# Fitting a nanobody to a DUF1801 protein

An arginine stands out from a helix of the target, a DUF1801 domain-containing protein from Alphaproteobacteria, with two glutamates and a phenylalanine close by. The binder is a nanobody, numbered sequentially along its chain rather than by an antibody scheme. All structures and binding outcomes here are computed by a model, and none is measured.

Target: MDSDGRQTWARLLTRFAAEETDVAAGCMMSAEALTFASKVFAFYSTKGGRIGLGCRLGRDYPIASLGLGDWQYLAPFKTKPPMRDWIVAGVGDLEKWPELCALALDLARNGKRPQP

Starting nanobody: QVQLQESGGGLVQAGGSLRLSCAASGGTSALASLAWFRQAPGKAREFAAGINRRSGKTDYEDSVKGRFTISRDNAKNTMYLQMNSLKPEDTAVYYCAAGYLSGTKGRRKEDYYDYWGKGTQVTVSS

Computed backbone of the complex, before any changes:
């Protein structure tokens, strides 16, 4: 399971960075990430020993429509509310990671992200 | 799991027409690229036509340009290949393919695509 998460992420990183215009490997703090036009849209999370795919879908995205069973909003700080424009999908949804990565990129590319 | 199913293949005389269909099912919303590949007897499977699912922009291998038209109906999750002015050289098994990538650099390569149909035979008699 954990090695499958690493392998899946490595494939996503390589394929999207090689094939998508303005997409590159990067970092989100200490995490490996994918960027579009220098802005992170997906990252590989190992925080708290939990393997996951972070992806930015925007706060208005209908998460329930994705059929995920192993996900949460990104919550990097205990003392702050979750960041509702990001989700982290765990290895229970591993087969959906390519779809999530593609969705996050599509949203980044089309400029439909909520603004601060 | 995404599944792709081709239909519309068959036997046709040179100069004739066929329309292939590819129905997609199983969580298709993030699919960004659709394509037809073909494999002639004794040859490698080669790109024939592709379409960006969102923009509708198309790409054609030179030997089919002007004769084949790829299209899609996103509401029906179906892709089509209209093949006109068929030649015996068009004889092949035709495969539909779909994937999550949308860039153009590698769109003619098989490893660009994430899902494949089983293929449908097209035979063009002289």
């Amino acid at each position: 399971m954990d090695s499958d998460g690493r392998q899946t992420w490595a494939r996503l990183l390589t394929r999207f960075a090689a094939e998508e215009t303005d997409v590159a490997a990067g970092c989100m703090m200490s995490a490996e990430a994918l960027t579009f036009a220098s802005k992170v849209f997906a990252f590989y999370s190992t925080k708290g020993g939990r393997i996951g795919l972070g992806c930015r879908l925007g706060r208005d995205y209908p998460i329930a429509s994705l059929g995920l069973g192993d996900w949460q909003y990104l919550a990097p700080f205990k003392t702050k509310p979750p960041m509702r424009d990001w989700i982290v999908a765990g290895v229970g949804d591993l087969e959906k990671w390519p779809e999530l990565c593609a969705l996050a990129l599509d949203l980044a590319r089309n400029g439909k992200r909520p603004q601060p | 799991q995404v599944q792709l199913q081709e239909s519309g293949g068959g036997l046709v005389q040179a100069g004739g027409s066929l329309r292939l269909s590819c129905a997609a099912s199983g969580g298709t919303s993030a699919l960004a690229s659709l394509a037809w590949f073909r494999q002639a007897p004794g040859k490698a499977r080669e790109f024939a036509a592709g379409i960006n699912r969102r923009s509708g922009k198309t790409d054609y291998e030179d030997s089919v340009k002007g004769r084949f038209t790829i299209s899609r109906d996103n509401a029906k999750n179906t892709m089509y290949l209209q093949m006109n002015s068929l030649k015996p050289e068009d004889t092949a098994v035709y495969y539909c393919a779909a994937g999550y990538l949308s860039g153009t650099k590698g769109r003619r390569k098989e490893d660009y695509y994430d899902y494949w149909g089983k293929g449908t035979q097209v035979t063009v008699s002289s």

The nanobody's CDR3 loop lies against target R15, F16, E19 and E20 and reaches the helix carrying P98, E99 and A102. CDR1 and CDR2 meet that second helix too. Each round mutates the current lead, initially the starting nanobody, and is compared with it.

## L101->P

Q: Binder L101, in CDR3, rests against target R15, F16, E19 and E20. What does proline do there?

A: It is predicted to impair binding severely, and the model finds no reliable pose. Proline probably loses leucine's reach while constraining the loop's backbone.

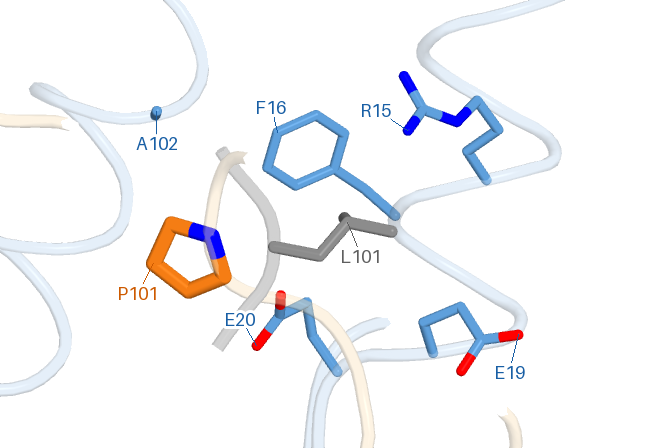
L101->P overlaid on the earlier pose near target R15, F16, E19 and E20, with the old side chain gray, the new one orange and target residues blue. These views use one predicted model apiece and draw its polar contacts as dashes; only those that persist from model to model count as bonds in the text.

## A30->R

Q: Binder A30, in CDR1, touches target E99 and L103. How does arginine compare?

A: Computed binding goes up, and this becomes the current lead. R30 still touches L103 and forms a salt bridge with E99, so a long, positive side chain seems to suit this spot. Binder K105 and D111 gain backbone hydrogen bonds to target E19 and R11 respectively, while binder R54 loses its salt bridge to target D106.

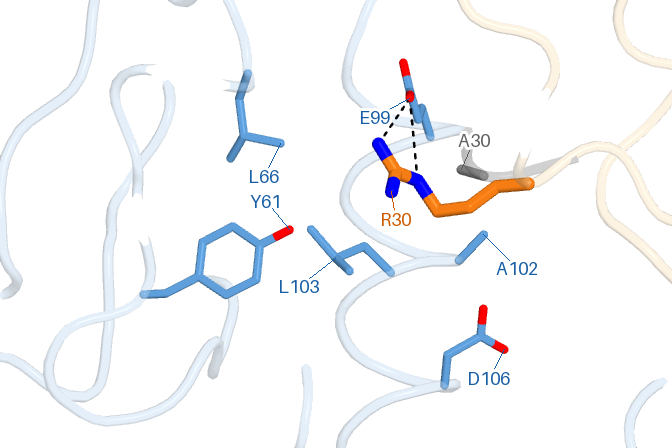
A30->R with target E99, A102, L103 and D106.

## S33->A

Q: Binder S33, in CDR1, has no lasting contact with the target. What happens with alanine?

A: The modelled interaction gets much weaker, with no dependable pose. Target contacts do not explain this, though the hydroxyl may support the nanobody's own loops.

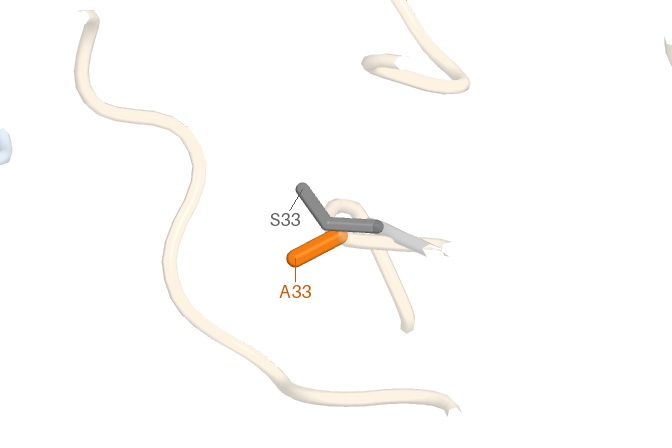
S33->A, with no target residue near enough to draw.

## S102->G

Q: Binder S102, in CDR3, hydrogen-bonds to target E20 through both backbone and side chain. How does glycine fare?

A: It is predicted to be very harmful, and the complex has no convincing arrangement. Glycine removes a hydroxyl suited to the carboxylate and may also loosen the loop.

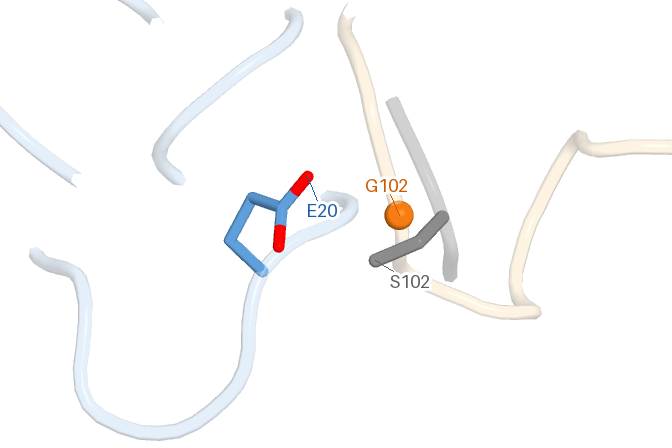
S102->G beside target E20.

## G103->R

Q: Binder G103, in CDR3, only grazes target E19 and E20. What comes of arginine?

A: Computed binding drops sharply, and the nanobody's placement becomes uncertain. Although the charges are complementary, the loop may need glycine's small size or backbone freedom.

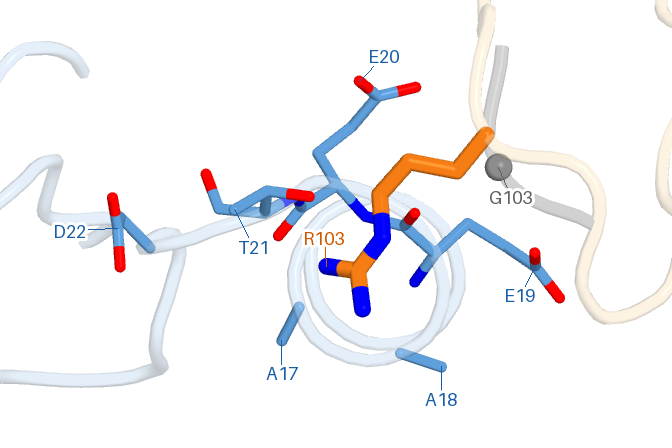
G103->R overlaid on the earlier pose near target E19, E20 and T21.

## G106->A

Q: The backbone of binder G106, in CDR3, hydrogen-bonds to target E19. What does alanine's added methyl do?

A: It is predicted to impair binding. A106 makes no stable target contact, and backbone bonds from binder K105 to E19 and binder Y112 to target R15 disappear. Binder G103 and R107 pick up contacts with E20 and E19 respectively, suggesting that the loop shifts into a less favorable shape.

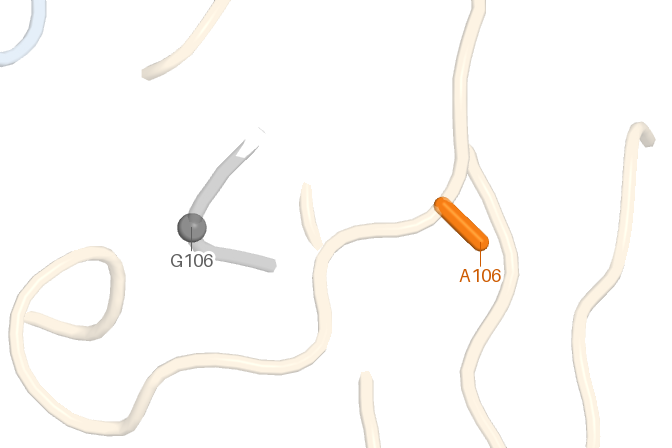
G106->A, with the old binder overlaid on the new pose and no target residue near enough to draw.

## Y112->W

Q: Binder Y112, in CDR3, lies against target E19 and makes a backbone hydrogen bond with target R15. What about tryptophan?

A: The variant is far inferior by the score and has no trustworthy pose. The larger ring may not fit where tyrosine does.

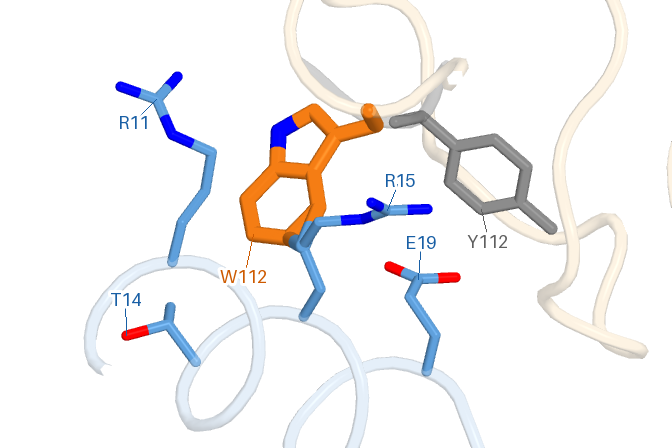
Y112->W near target R11, R15 and E19.

## L101->F

Q: How does phenylalanine serve in place of binder L101, against target R15, F16, E19 and E20?

A: The modelled interaction gets weaker. F101 keeps R15 and E19 but loses F16 and E20, although binder D114 now touches target P98. A flat ring probably fits here less closely than branched leucine.

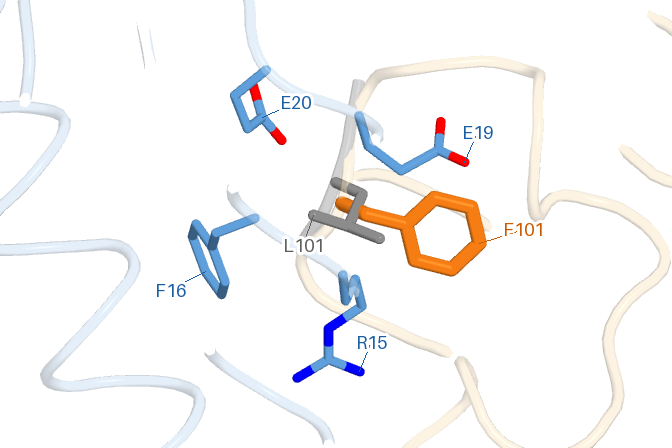
L101->F with target R15, F16, E19 and E20.

## L101->M

Q: What if methionine takes over binder L101's place against target R15, F16, E19 and E20?

A: Computed binding falls steeply, and no pose is well supported. Methionine is similarly hydrophobic but unbranched and more flexible, so shape appears to matter as well.

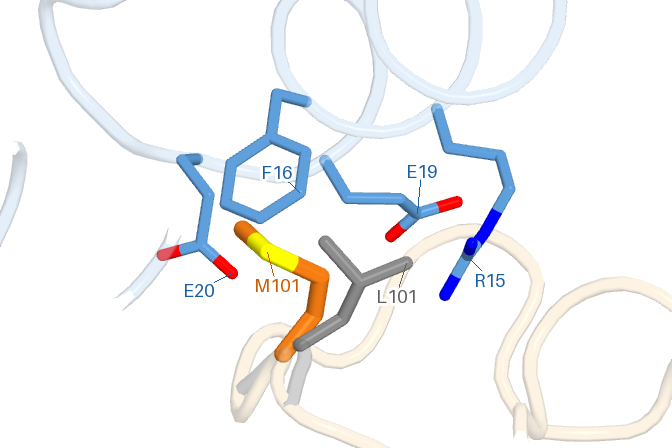
L101->M overlaid on the earlier pose near target R15, F16, E19 and E20.

## G103->D

Q: Binder G103 makes only glancing contact with target E19 and E20. What does aspartate bring?

A: It is predicted to be very harmful. D103 touches and hydrogen-bonds to target E20 and T21, and salt bridges appear elsewhere, but binder K105 loses its bond to E19. Repulsion from nearby E20 may contribute. Since arginine also fares badly, however, losing glycine is the likelier shared cause.

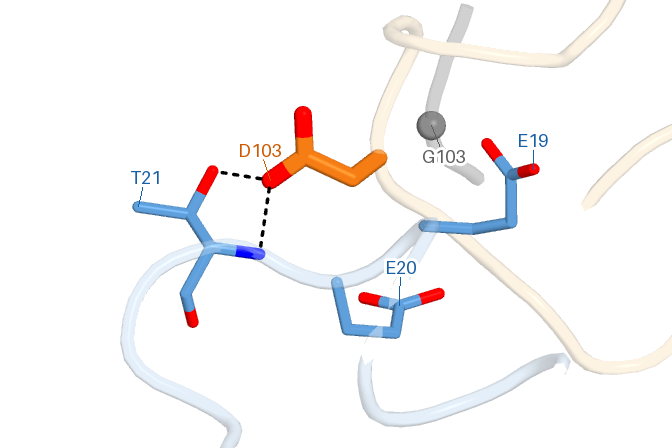
G103->D with target E19, E20 and T21.

## D114->K

Q: In the current lead, binder D114 in CDR3 forms salt bridges with target R11 and R15. What follows from lysine?

A: The modelled interaction gets far weaker, leaving no credible pose. A positive charge facing these arginines presumably turns attraction into repulsion.

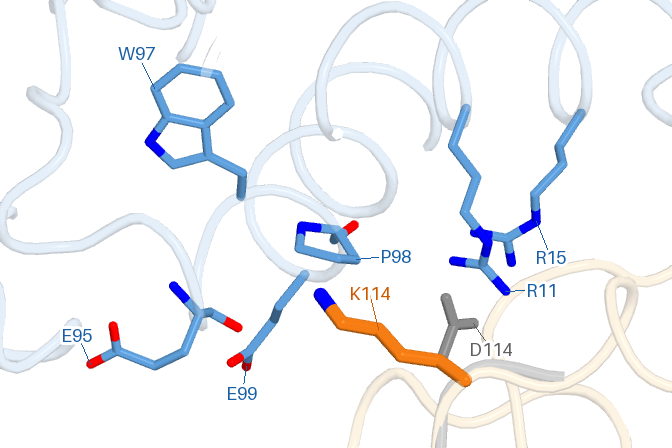
D114->K overlaid on the earlier pose near target R11, R15, E95 and P98.

## D111->N

Q: Binder D111, in CDR3, has a backbone hydrogen bond with target R11. How does neutral asparagine compare?

A: It is predicted to improve binding and joins R30 in the current lead. N111 keeps the backbone bond, adds a side-chain hydrogen bond and settles against R11. The aspartate had no salt bridge to lose, and the amide seems to fit the arginine more closely.

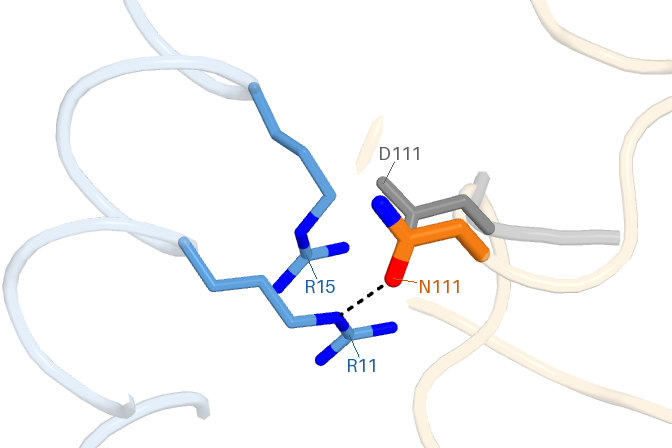
D111->N with target R11 and R15.

## L101->Y

Q: Binder L101 still sits against target R15, F16, E19 and E20. What does tyrosine do?

A: Computed binding goes down. Y101 keeps all of these except E20, and neighbors gain some packing. Target R15, however, loses its backbone bond with binder Y112 and its salt bridge with binder D114. As with phenylalanine, a ring seems to fit less well than leucine.

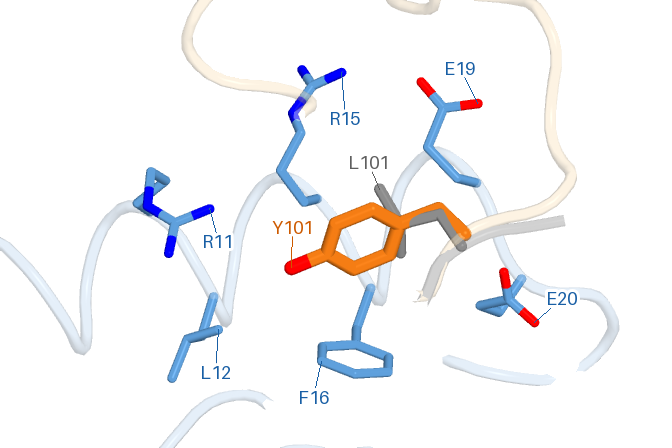
L101->Y with target R15, F16, E19 and E20.

## R30->G

Q: In the current lead, binder R30 rests on target L103, with no steady salt bridge to E99. What happens with glycine?

A: The variant is inferior by the score. G30 and binder S29 hydrogen-bond to E99, and binder R54 regains target D106. The L103 contact is gone, though, as are the bond from binder K105 to E19 and N111's packing on R11. With alanine also behind arginine, side-chain length probably helps here.

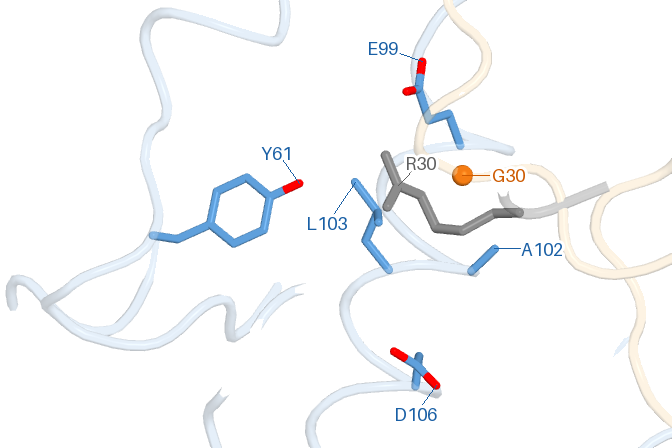
R30->G with target E99, A102, L103 and D106.

## G103->K

Q: Binder G103 just brushes target E19 and E20. How does lysine fare?

A: It is predicted to impair binding greatly, and the model cannot place the nanobody reliably. Both charges fare poorly here, which again suggests a need for glycine's compactness or flexibility.

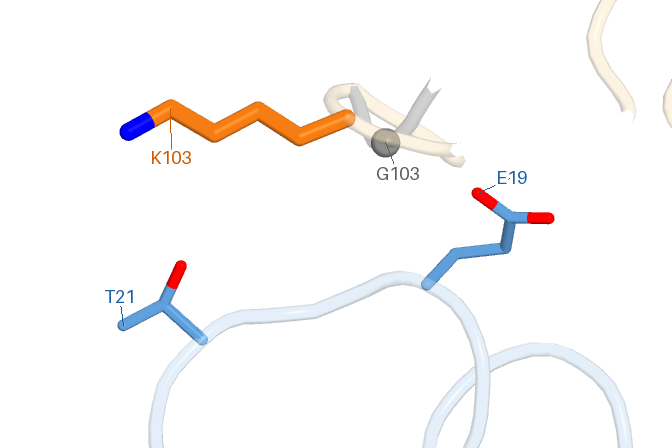
G103->K overlaid on the earlier pose near target E19 and T21.

## Y112->D

Q: Binder Y112 leans on target E19 while its backbone bonds to target R15. What does aspartate change?

A: Computed binding plunges, with no dependable pose. Aspartate removes the ring and may repel E19. Together with tryptophan's result, this suggests a need for tyrosine's particular size and shape.

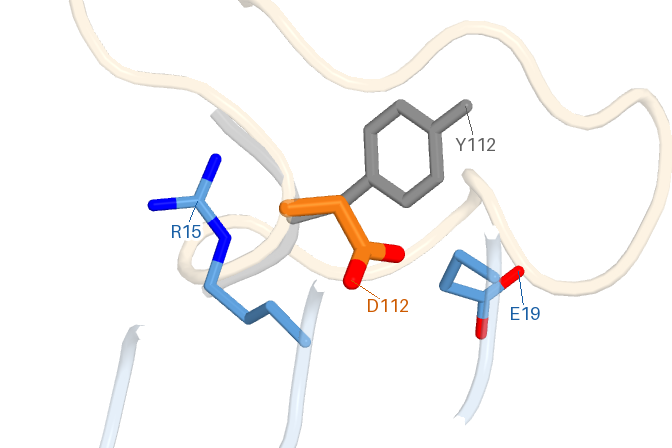
Y112->D near target R15 and E19.

## The resulting design

The best design overall carries A30->R/D111->N. It is far superior to the start by the score, and its predicted interface is moderately confident.

Final nanobody: QVQLQESGGGLVQAGGSLRLSCAASGGTSRLASLAWFRQAPGKAREFAAGINRRSGKTDYEDSVKGRFTISRDNAKNTMYLQMNSLKPEDTAVYYCAAGYLSGTKGRRKENYYDYWGKGTQVTVSS

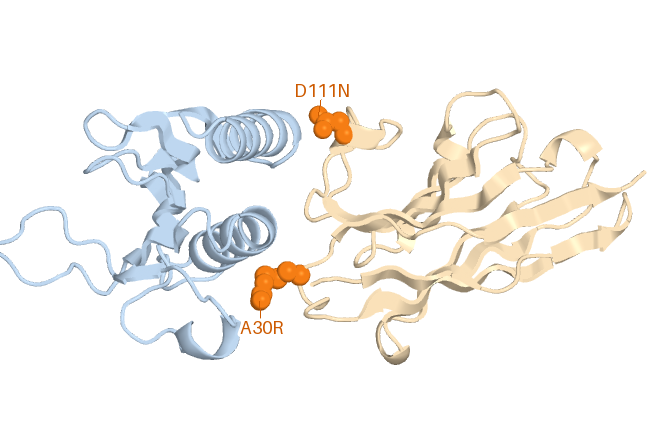
The whole final complex, with the target pale blue, the binder pale orange and the side chains that differ from the start as orange spheres.

## What this target wants

The predictions favor an interface carried mainly by CDR3. Target R11 and R15 suit a negative charge at binder position 114, a neutral amide at 111 and tyrosine at 112. Leucine at 101 fits against target R15, F16, E19 and E20 better than any replacement tried. Serine at 102 and the backbone of 104 to 106 bond to the glutamates, with glycine preferred at 103 and 106.

On the second helix, the predictions favor arginine at binder position 30, against target L103. Binder Y100 covers target P98, E99 and A102, though it is untested. Binder S33 is worth keeping despite its lack of steady target contact.

The predictions argue against adding side chains to those CDR3 glycines, replacing L101 or Y112, stripping the hydroxyl from S102 or S33, and placing a positive charge at 114.